Nanobody designs against a Rhizobium DUF6894 domain-containing protein

Target sequence: MHGASMPLFFFNLRRQERHEIDHEGIAFDTLEDAREDAVNSLREIVADELRAGRSVDLTAIEIADNRGEIVAVVTIEEAVLKPLSEGAA

Starting nanobody, numbered sequentially along the chain: QVQLQESGGGLVQAGGSLRLSCAASERTISDYHVGWFRQGPGKEREFAAAISWSGVTTYYADSVKGRFTISRDNDKNTVYLQMNSLKPDDTAVYYCAARDGISAYRLKRPSGALYWGQGTQVTVSS

Folding the sequences together gives this model.
Amino acid sequence: MHGASMPLFFFNLRRQERHEIDHEGIAFDTLEDAREDAVNSLREIVADELRAGRSVDLTAIEIADNRGEIVAVVTIEEAVLKPLSEGAA
Amino acid sequence: QVQLQESGGGLVQAGGSLRLSCAASERTISDYHVGWFRQGPGKEREFAAAISWSGVTTYYADSVKGRFTISRDNDKNTVYLQMNSLKPDDTAVYYCAARDGISAYRLKRPSGALYWGQGTQVTVSS
């Protein structure tokens, strides 16, 4: 058995008033790896926007497969808001 | 479309330091997340460090943490890699890499880079 090539995933940015479609994609071994990347990417975007003094209007990253099907969604609530409340506990 | 220019490579003794620089064409470095990759003899190109467009977020490979520091000065159109406590295993061609959009986190893999410099040789002698 030979290893398969890594599948390609697309990270679309959901903002309050628009979607930004990822036309490039990036390869991951698994969807779980792609979800981890999306969580870290979302956290980074929020941190950069906050430090720059900008309004953060990003609400989620949608992960699509190479057929365009949404296979996961990472929300600001789960990636940012829940960790903040848990740290305050 | 952006062109990246590395500088600062050279020969250095183990324990020494070097600072690499990366500049973007038409003074556009501030539009980009930037990373440094390296390729040692007979090895695959591997991630070393990355910095977000604003400079707020940085990432390091475990092999360089504590010894290398990535920084940026957008007003001077430059990203730096300060390399301290150099070891012979740090010998490699070092590549500046960049991407717009998404995050600098993607630059932890070569496939996340959209633009590449030509590379600069760093040789660490024992």

All structures and binding outcomes here are computed predictions, not measurements.

Trial 1. The nanobody's isoleucine 102, in CDR3, is swapped to leucine; it only grazes the target's Phe11, Leu13, Ser41 and Ile45. This binder is predicted to bind more strongly than the starting design and becomes the template. Leu102 settles against Phe11, probably because branching farther from the backbone suits this hydrophobic patch.

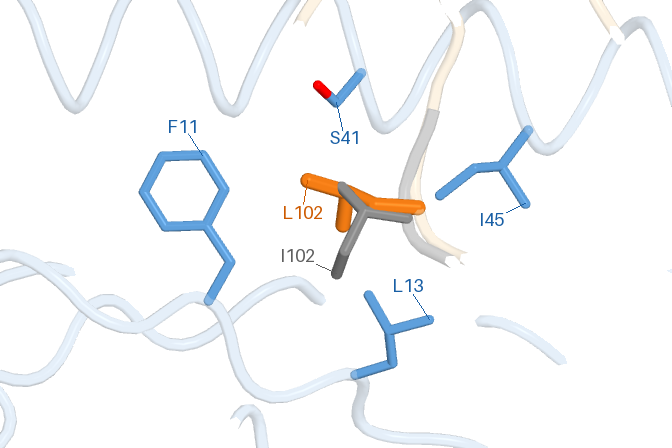
Isoleucine 102 to leucine near target Phe11, Leu13, Ser41 and Ile45, with the old side chain gray, the new one orange and target residues blue. Here and below, any dashes link polar atoms that lie close in one sampled model; the text counts only contacts that most of the models share.

Trial 2. Glycine 55 to arginine in CDR2 accompanies arginine 99 to lysine in CDR3. Gly55 brushes the target's Asp48, and Arg99 forms a salt bridge with its Glu24. The variant is predicted to be a far weaker binder than the template. It finds no reliable pose, leaving no contacts to explain why.

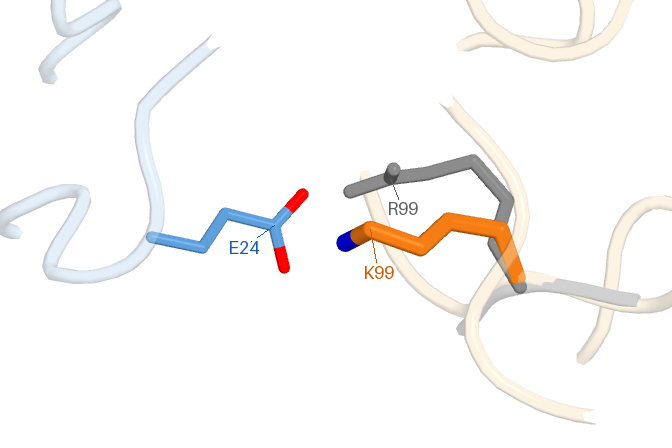
Arginine 99 to lysine near target Glu24, overlaid on the template's pose.

Trial 3. The swaps are serine 52 to histidine and tyrosine 105 to glutamate. Ser52, in CDR2, touches the target's Glu44 and hydrogen-bonds to Asp48. Tyr105, in CDR3, lies against target Asp37 and Asn40, its backbone bonded to Glu44. What follows for predicted binding is severe impairment. The docking is uncertain; histidine may crowd the helix, and glutamate may be repelled by its acids.

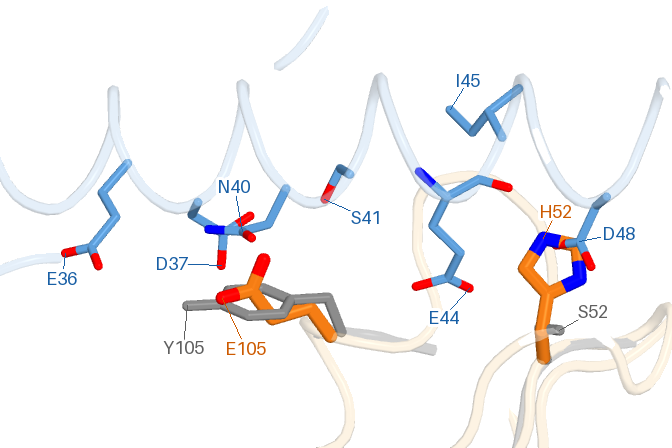
Both swaps, overlaid on the template's pose, near target Asp37, Asn40, Glu44 and Asp48.

Trial 4. Tyrosine 105 to phenylalanine alone alters the ring resting on the target's Asp37 and Asn40. The swap has an essentially neutral influence on modelled binding, and the template stays. Phe105 keeps those contacts and the backbone bond, although neighboring Arg106 leaves target Phe11. The hydroxyl appears dispensable.

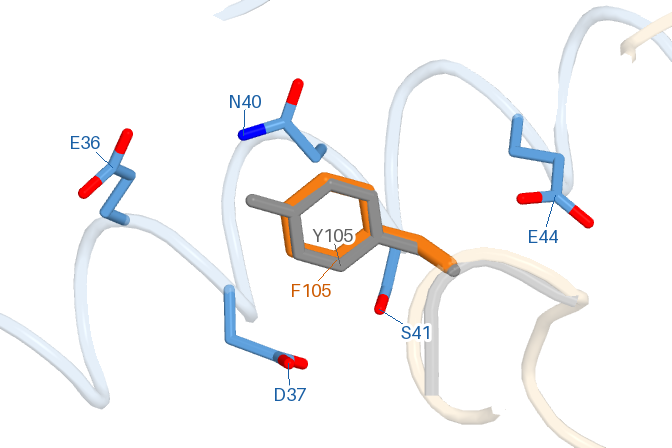
Tyrosine 105 to phenylalanine beside target Asp37, Asn40 and Glu44.

Trial 5. Tyrosine 105 to histidine, again over the target's Asp37 and Asn40, comes with arginine 106 to isoleucine, which replaces a residue lying on target Phe11 and Ile26. The change seems to help predicted binding greatly, and both swaps enter the template. His105 adds a hydrogen bond to Asp37, while Ile106 keeps both hydrophobic partners, plausibly suiting them better than a charged side chain. The binder's Ser111 gains packing and a hydrogen bond at target Ala27, and its Thr57 bonds to Asp48. Its Arg99 loses the Glu24 bridge, and its Trp53 leaves Asp48. Neither swap can be credited alone.

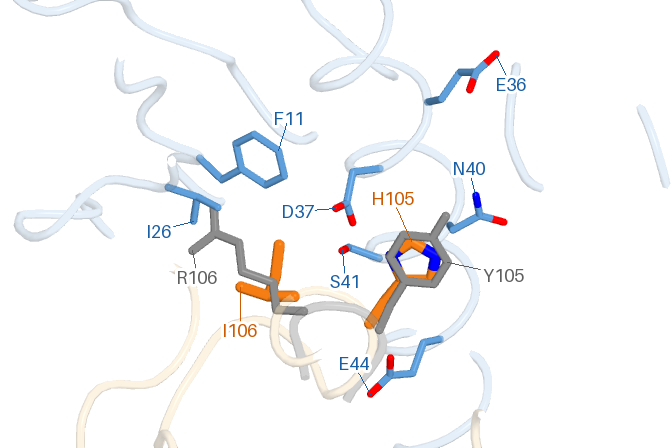
Tyrosine 105 to histidine and arginine 106 to isoleucine near target Phe11, Ile26, Asp37 and Asn40.

Trial 6. Glycine 55 to aspartate and glycine 101 to arginine replace residues with no steady target contact. Compared with the template, this binder shows a predicted gain in affinity, and both swaps are carried forward. Arg101 forms a salt bridge with the target's Glu24, a plausible but unisolated cause, while Asp55 still makes no lasting contact. In CDR2, Trp53 regains target Asp48 and Val56 reaches Ala47, though Thr57 loses its hydrogen bond.

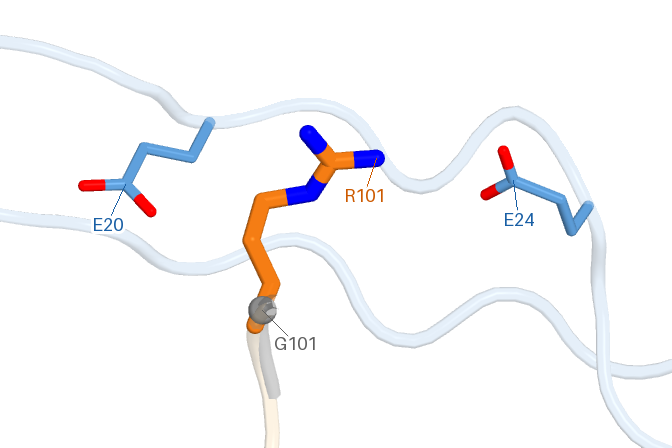
Glycine 101 to arginine near target Glu20 and Glu24.

Trial 7. Next come tyrosine 59 to isoleucine and serine 111 to threonine. Tyr59, in CDR2, leans on and hydrogen-bonds to the target's Glu44; Ser111, in CDR3, does likewise with Ala27, bonding to its backbone. This binder is predicted to bind more weakly than the template. Thr111 preserves its contacts, but Ile59 hardly reaches Glu44, making the lost tyrosine the likelier cause.

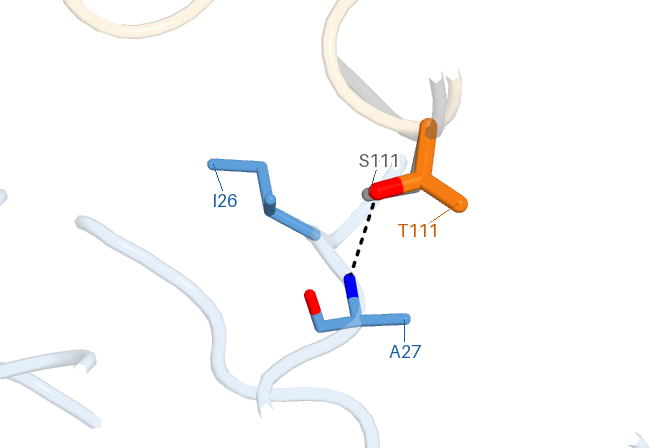
Serine 111 to threonine beside target Ile26 and Ala27.

Trial 8. Threonine 57 to serine is paired with isoleucine 106 to arginine. Thr57 touches the target's Glu44, and Ile106 covers its Phe11 and Ile26. The variant is a weaker binder than the template in the model. Ser57 keeps its contact, while Arg106 trades Phe11 for salt bridges with target Asp22 and Glu24. The binder's Arg99 also regains Glu24, but its Leu102 leaves Phe11 and its Arg109 leaves Phe28. Extra charge pairs apparently do not repay the lost hydrophobic packing.

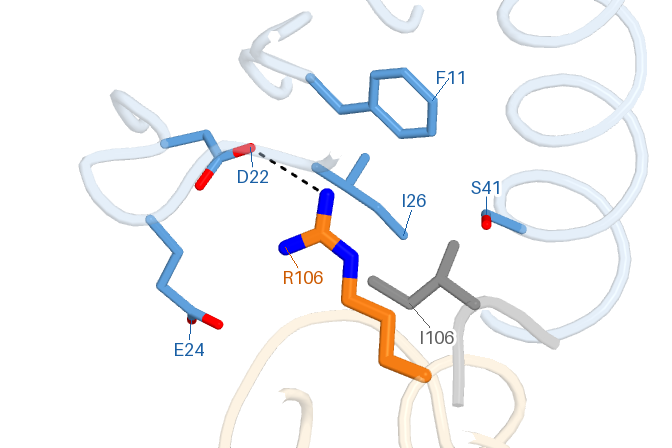
Isoleucine 106 to arginine among target Phe11, Asp22, Glu24 and Ile26.

Trial 9. The binder is changed by serine 103 to leucine and histidine 105 to asparagine. Ser103 sits against the target's Ser41 and Glu44, hydrogen-bonding to Ser41, and His105 rests on its Asp37 and Asn40. Predicted binding is severely impaired. No dependable pose emerges; leucine's bulk, the lost hydroxyl or the lost ring could each contribute.

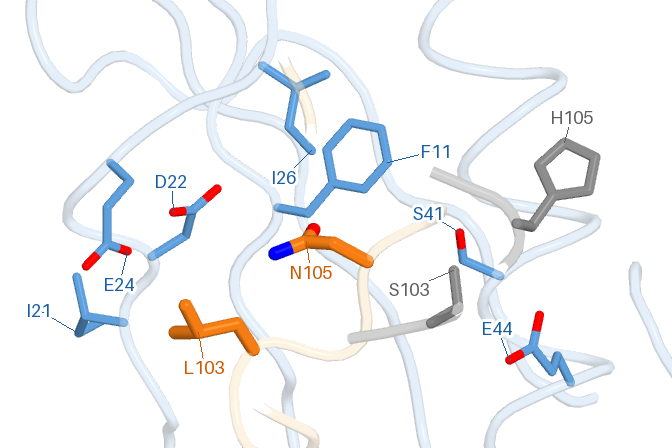
Both swaps, overlaid on the template's pose, with target Phe11, Ile26, Ser41 and Glu44.

Trial 10. Serine 52 to threonine and tyrosine 59 to arginine alter residues that hydrogen-bond to the target's Asp48 and Glu44, respectively. Together they strongly disfavor modelled binding. The complex is too uncertain to interpret, though arginine's charge is evidently no guarantee of a fit beside these acids.

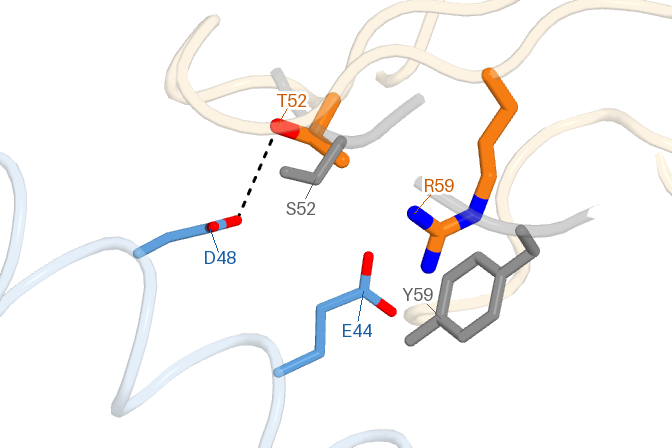
Serine 52 to threonine and tyrosine 59 to arginine near target Glu44 and Asp48.

Trial 11. Serine 52 to tyrosine comes with glycine 112 to arginine. Ser52 lies against the target's Glu44 and Asp48, while Gly112 skims its Ile26. The change seems to hurt predicted binding badly, with no convincing pose. All three larger replacements for Ser52 have fared this way, suggesting tight space, although each came with a second swap.

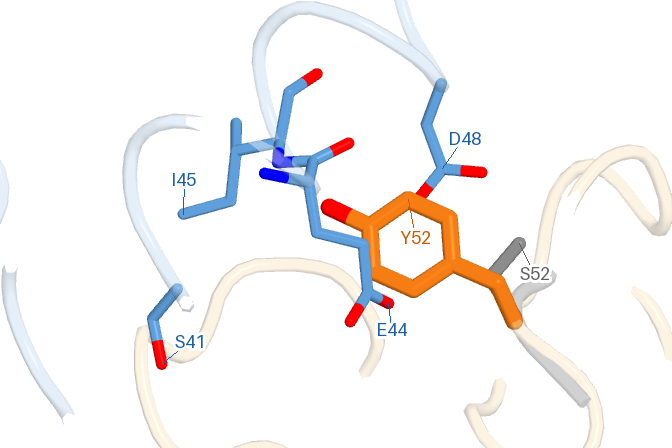
Serine 52 to tyrosine, overlaid on the template's pose, near target Glu44, Ile45 and Asp48.

Trial 12. The swaps are serine 54 to tryptophan and valine 56 to methionine. Both CDR2 residues touch the target's Asp48 and Arg51; Ser54 bonds to Asp48 through side chain and backbone, and Val56 also meets Ala47. This binder shows a large predicted loss of affinity relative to the template. Its placement is unresolved, but added bulk and the missing hydroxyl are plausible causes.

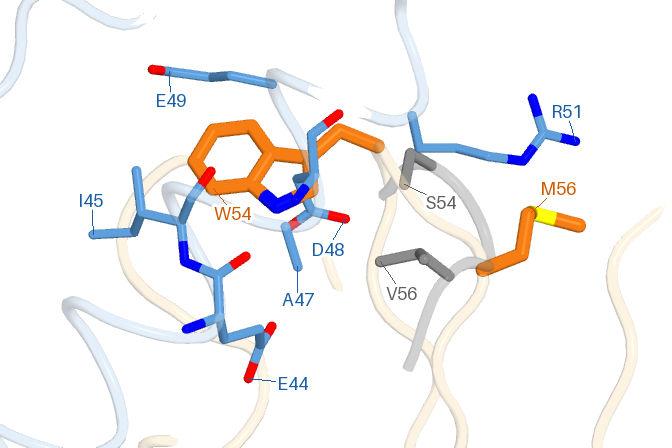
Both swaps, overlaid on the template's pose, near target Ala47, Asp48 and Arg51.

Trial 13. Serine 111 to leucine and leucine 114 to histidine alter CDR3 residues resting on the target's Ala27 and Glu24, respectively. This binder is predicted to bind far more weakly than the template. His114 adds a hydrogen bond to Glu24, but Leu111 merely grazes target Met6 and Ala27. Losing the serine's bond to the Ala27 backbone may outweigh that addition.

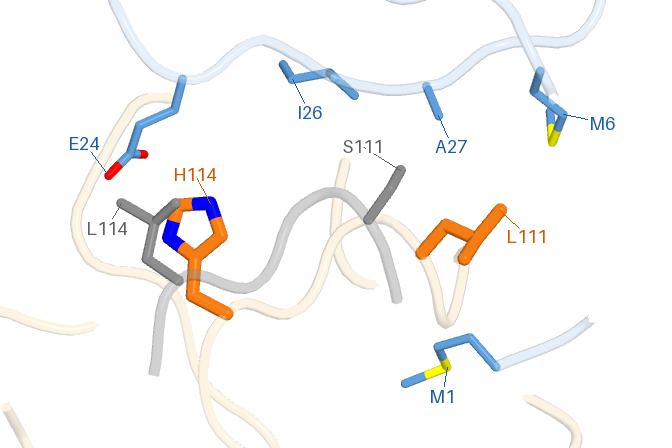
Serine 111 to leucine and leucine 114 to histidine near target Met6, Glu24 and Ala27.

Trial 14. Alanine 104 to proline accompanies leucine 114 to isoleucine. Ala104's backbone hydrogen-bonds to the target's Glu44, and Leu114 touches its Glu24. The variant is expected to be a much weaker binder than the template. No trustworthy pose results. Proline has no amide hydrogen to donate, which makes it the likelier cause.

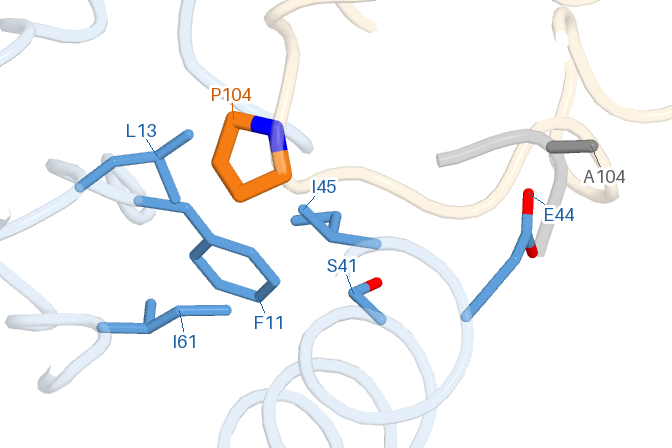
Alanine 104 to proline, overlaid on the template's pose, near target Ser41, Glu44 and Ile45.

Trial 15. The binder is changed by leucine 102 to tyrosine and isoleucine 106 to tyrosine. Leu102 now contacts the target's Phe11 and Leu13, and Ile106 its Phe11 and Ile26. Predicted binding suffers greatly. Tyr102 leaves Phe11 and bonds to the backbone of target Asp22, Tyr106 additionally reaches Ser41, and the binder's Ser111 loses Ala27. Two large rings probably overfill the patch and displace the loop.

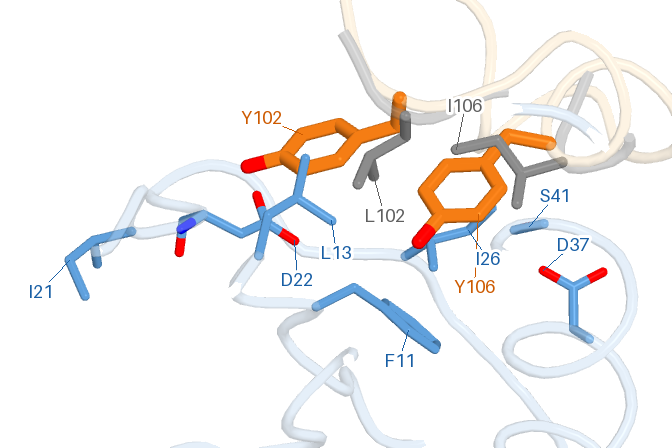
Tyrosines at 102 and 106 among target Phe11, Leu13, Asp22 and Ile26.

Trial 16. Histidine 105 to arginine and leucine 114 to aspartate replace residues lying on the target's Asp37 and Asn40, and on its Glu24, respectively. The pair strongly disfavors predicted binding. Arg105 forms a salt bridge with Asp37 but loses the backbone bond to Glu44. Asp114 makes no steady contact, perhaps repelled by Glu24, and the binder's Arg101 and Ser111 both lose their partners.

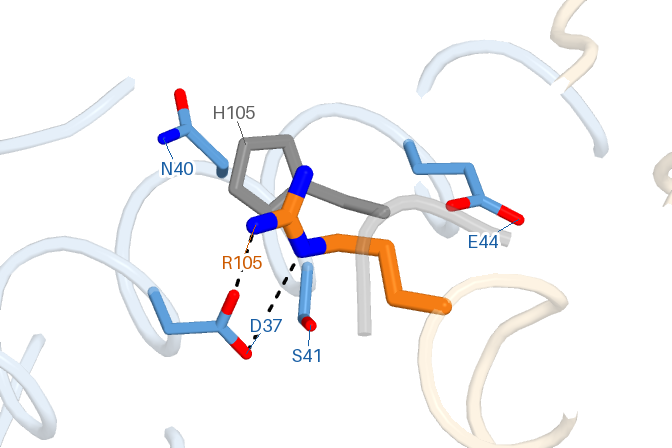
Histidine 105 to arginine near target Asp37, Asn40 and Glu44.

The best design is the template from trial 6, carrying Asp55, Arg101, Leu102, His105 and Ile106. It has a confidently modelled interface and is predicted to bind far better than the start.

Final sequence: QVQLQESGGGLVQAGGSLRLSCAASERTISDYHVGWFRQGPGKEREFAAAISWSDVTTYYADSVKGRFTISRDNDKNTVYLQMNSLKPDDTAVYYCAARDRLSAHILKRPSGALYWGQGTQVTVSS

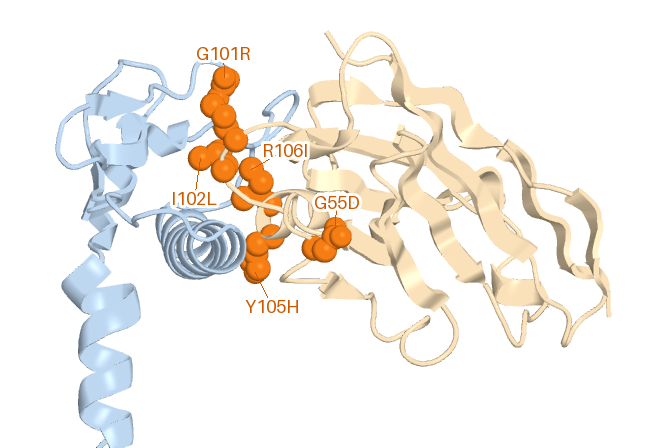
The final complex, target pale blue and binder pale orange, with side chains that differ from the start as orange spheres.

For this target, the predictions favor medium-sized aliphatic side chains at binder positions 102 and 106, covering target Phe11, Leu13 and Ile26. Along the target's acidic helix, they favor small hydroxyl residues at binder positions 52, 54 and 103, valine at 56, tyrosine at 59, a backbone donor at 104 and a ring at 105, histidine in the best design. The binder's Arg101 and Arg109 pair with target Glu24 and Asp37, while its Ser111 holds the Ala27 backbone and its Leu114 rests on Glu24. Most swaps came in pairs, so individual preferences remain inferences. The predictions argue against enlarging the small contact residues, putting proline at 104, placing acids opposite the target's acids, and trading hydrophobic packing or backbone bonds for extra salt bridges.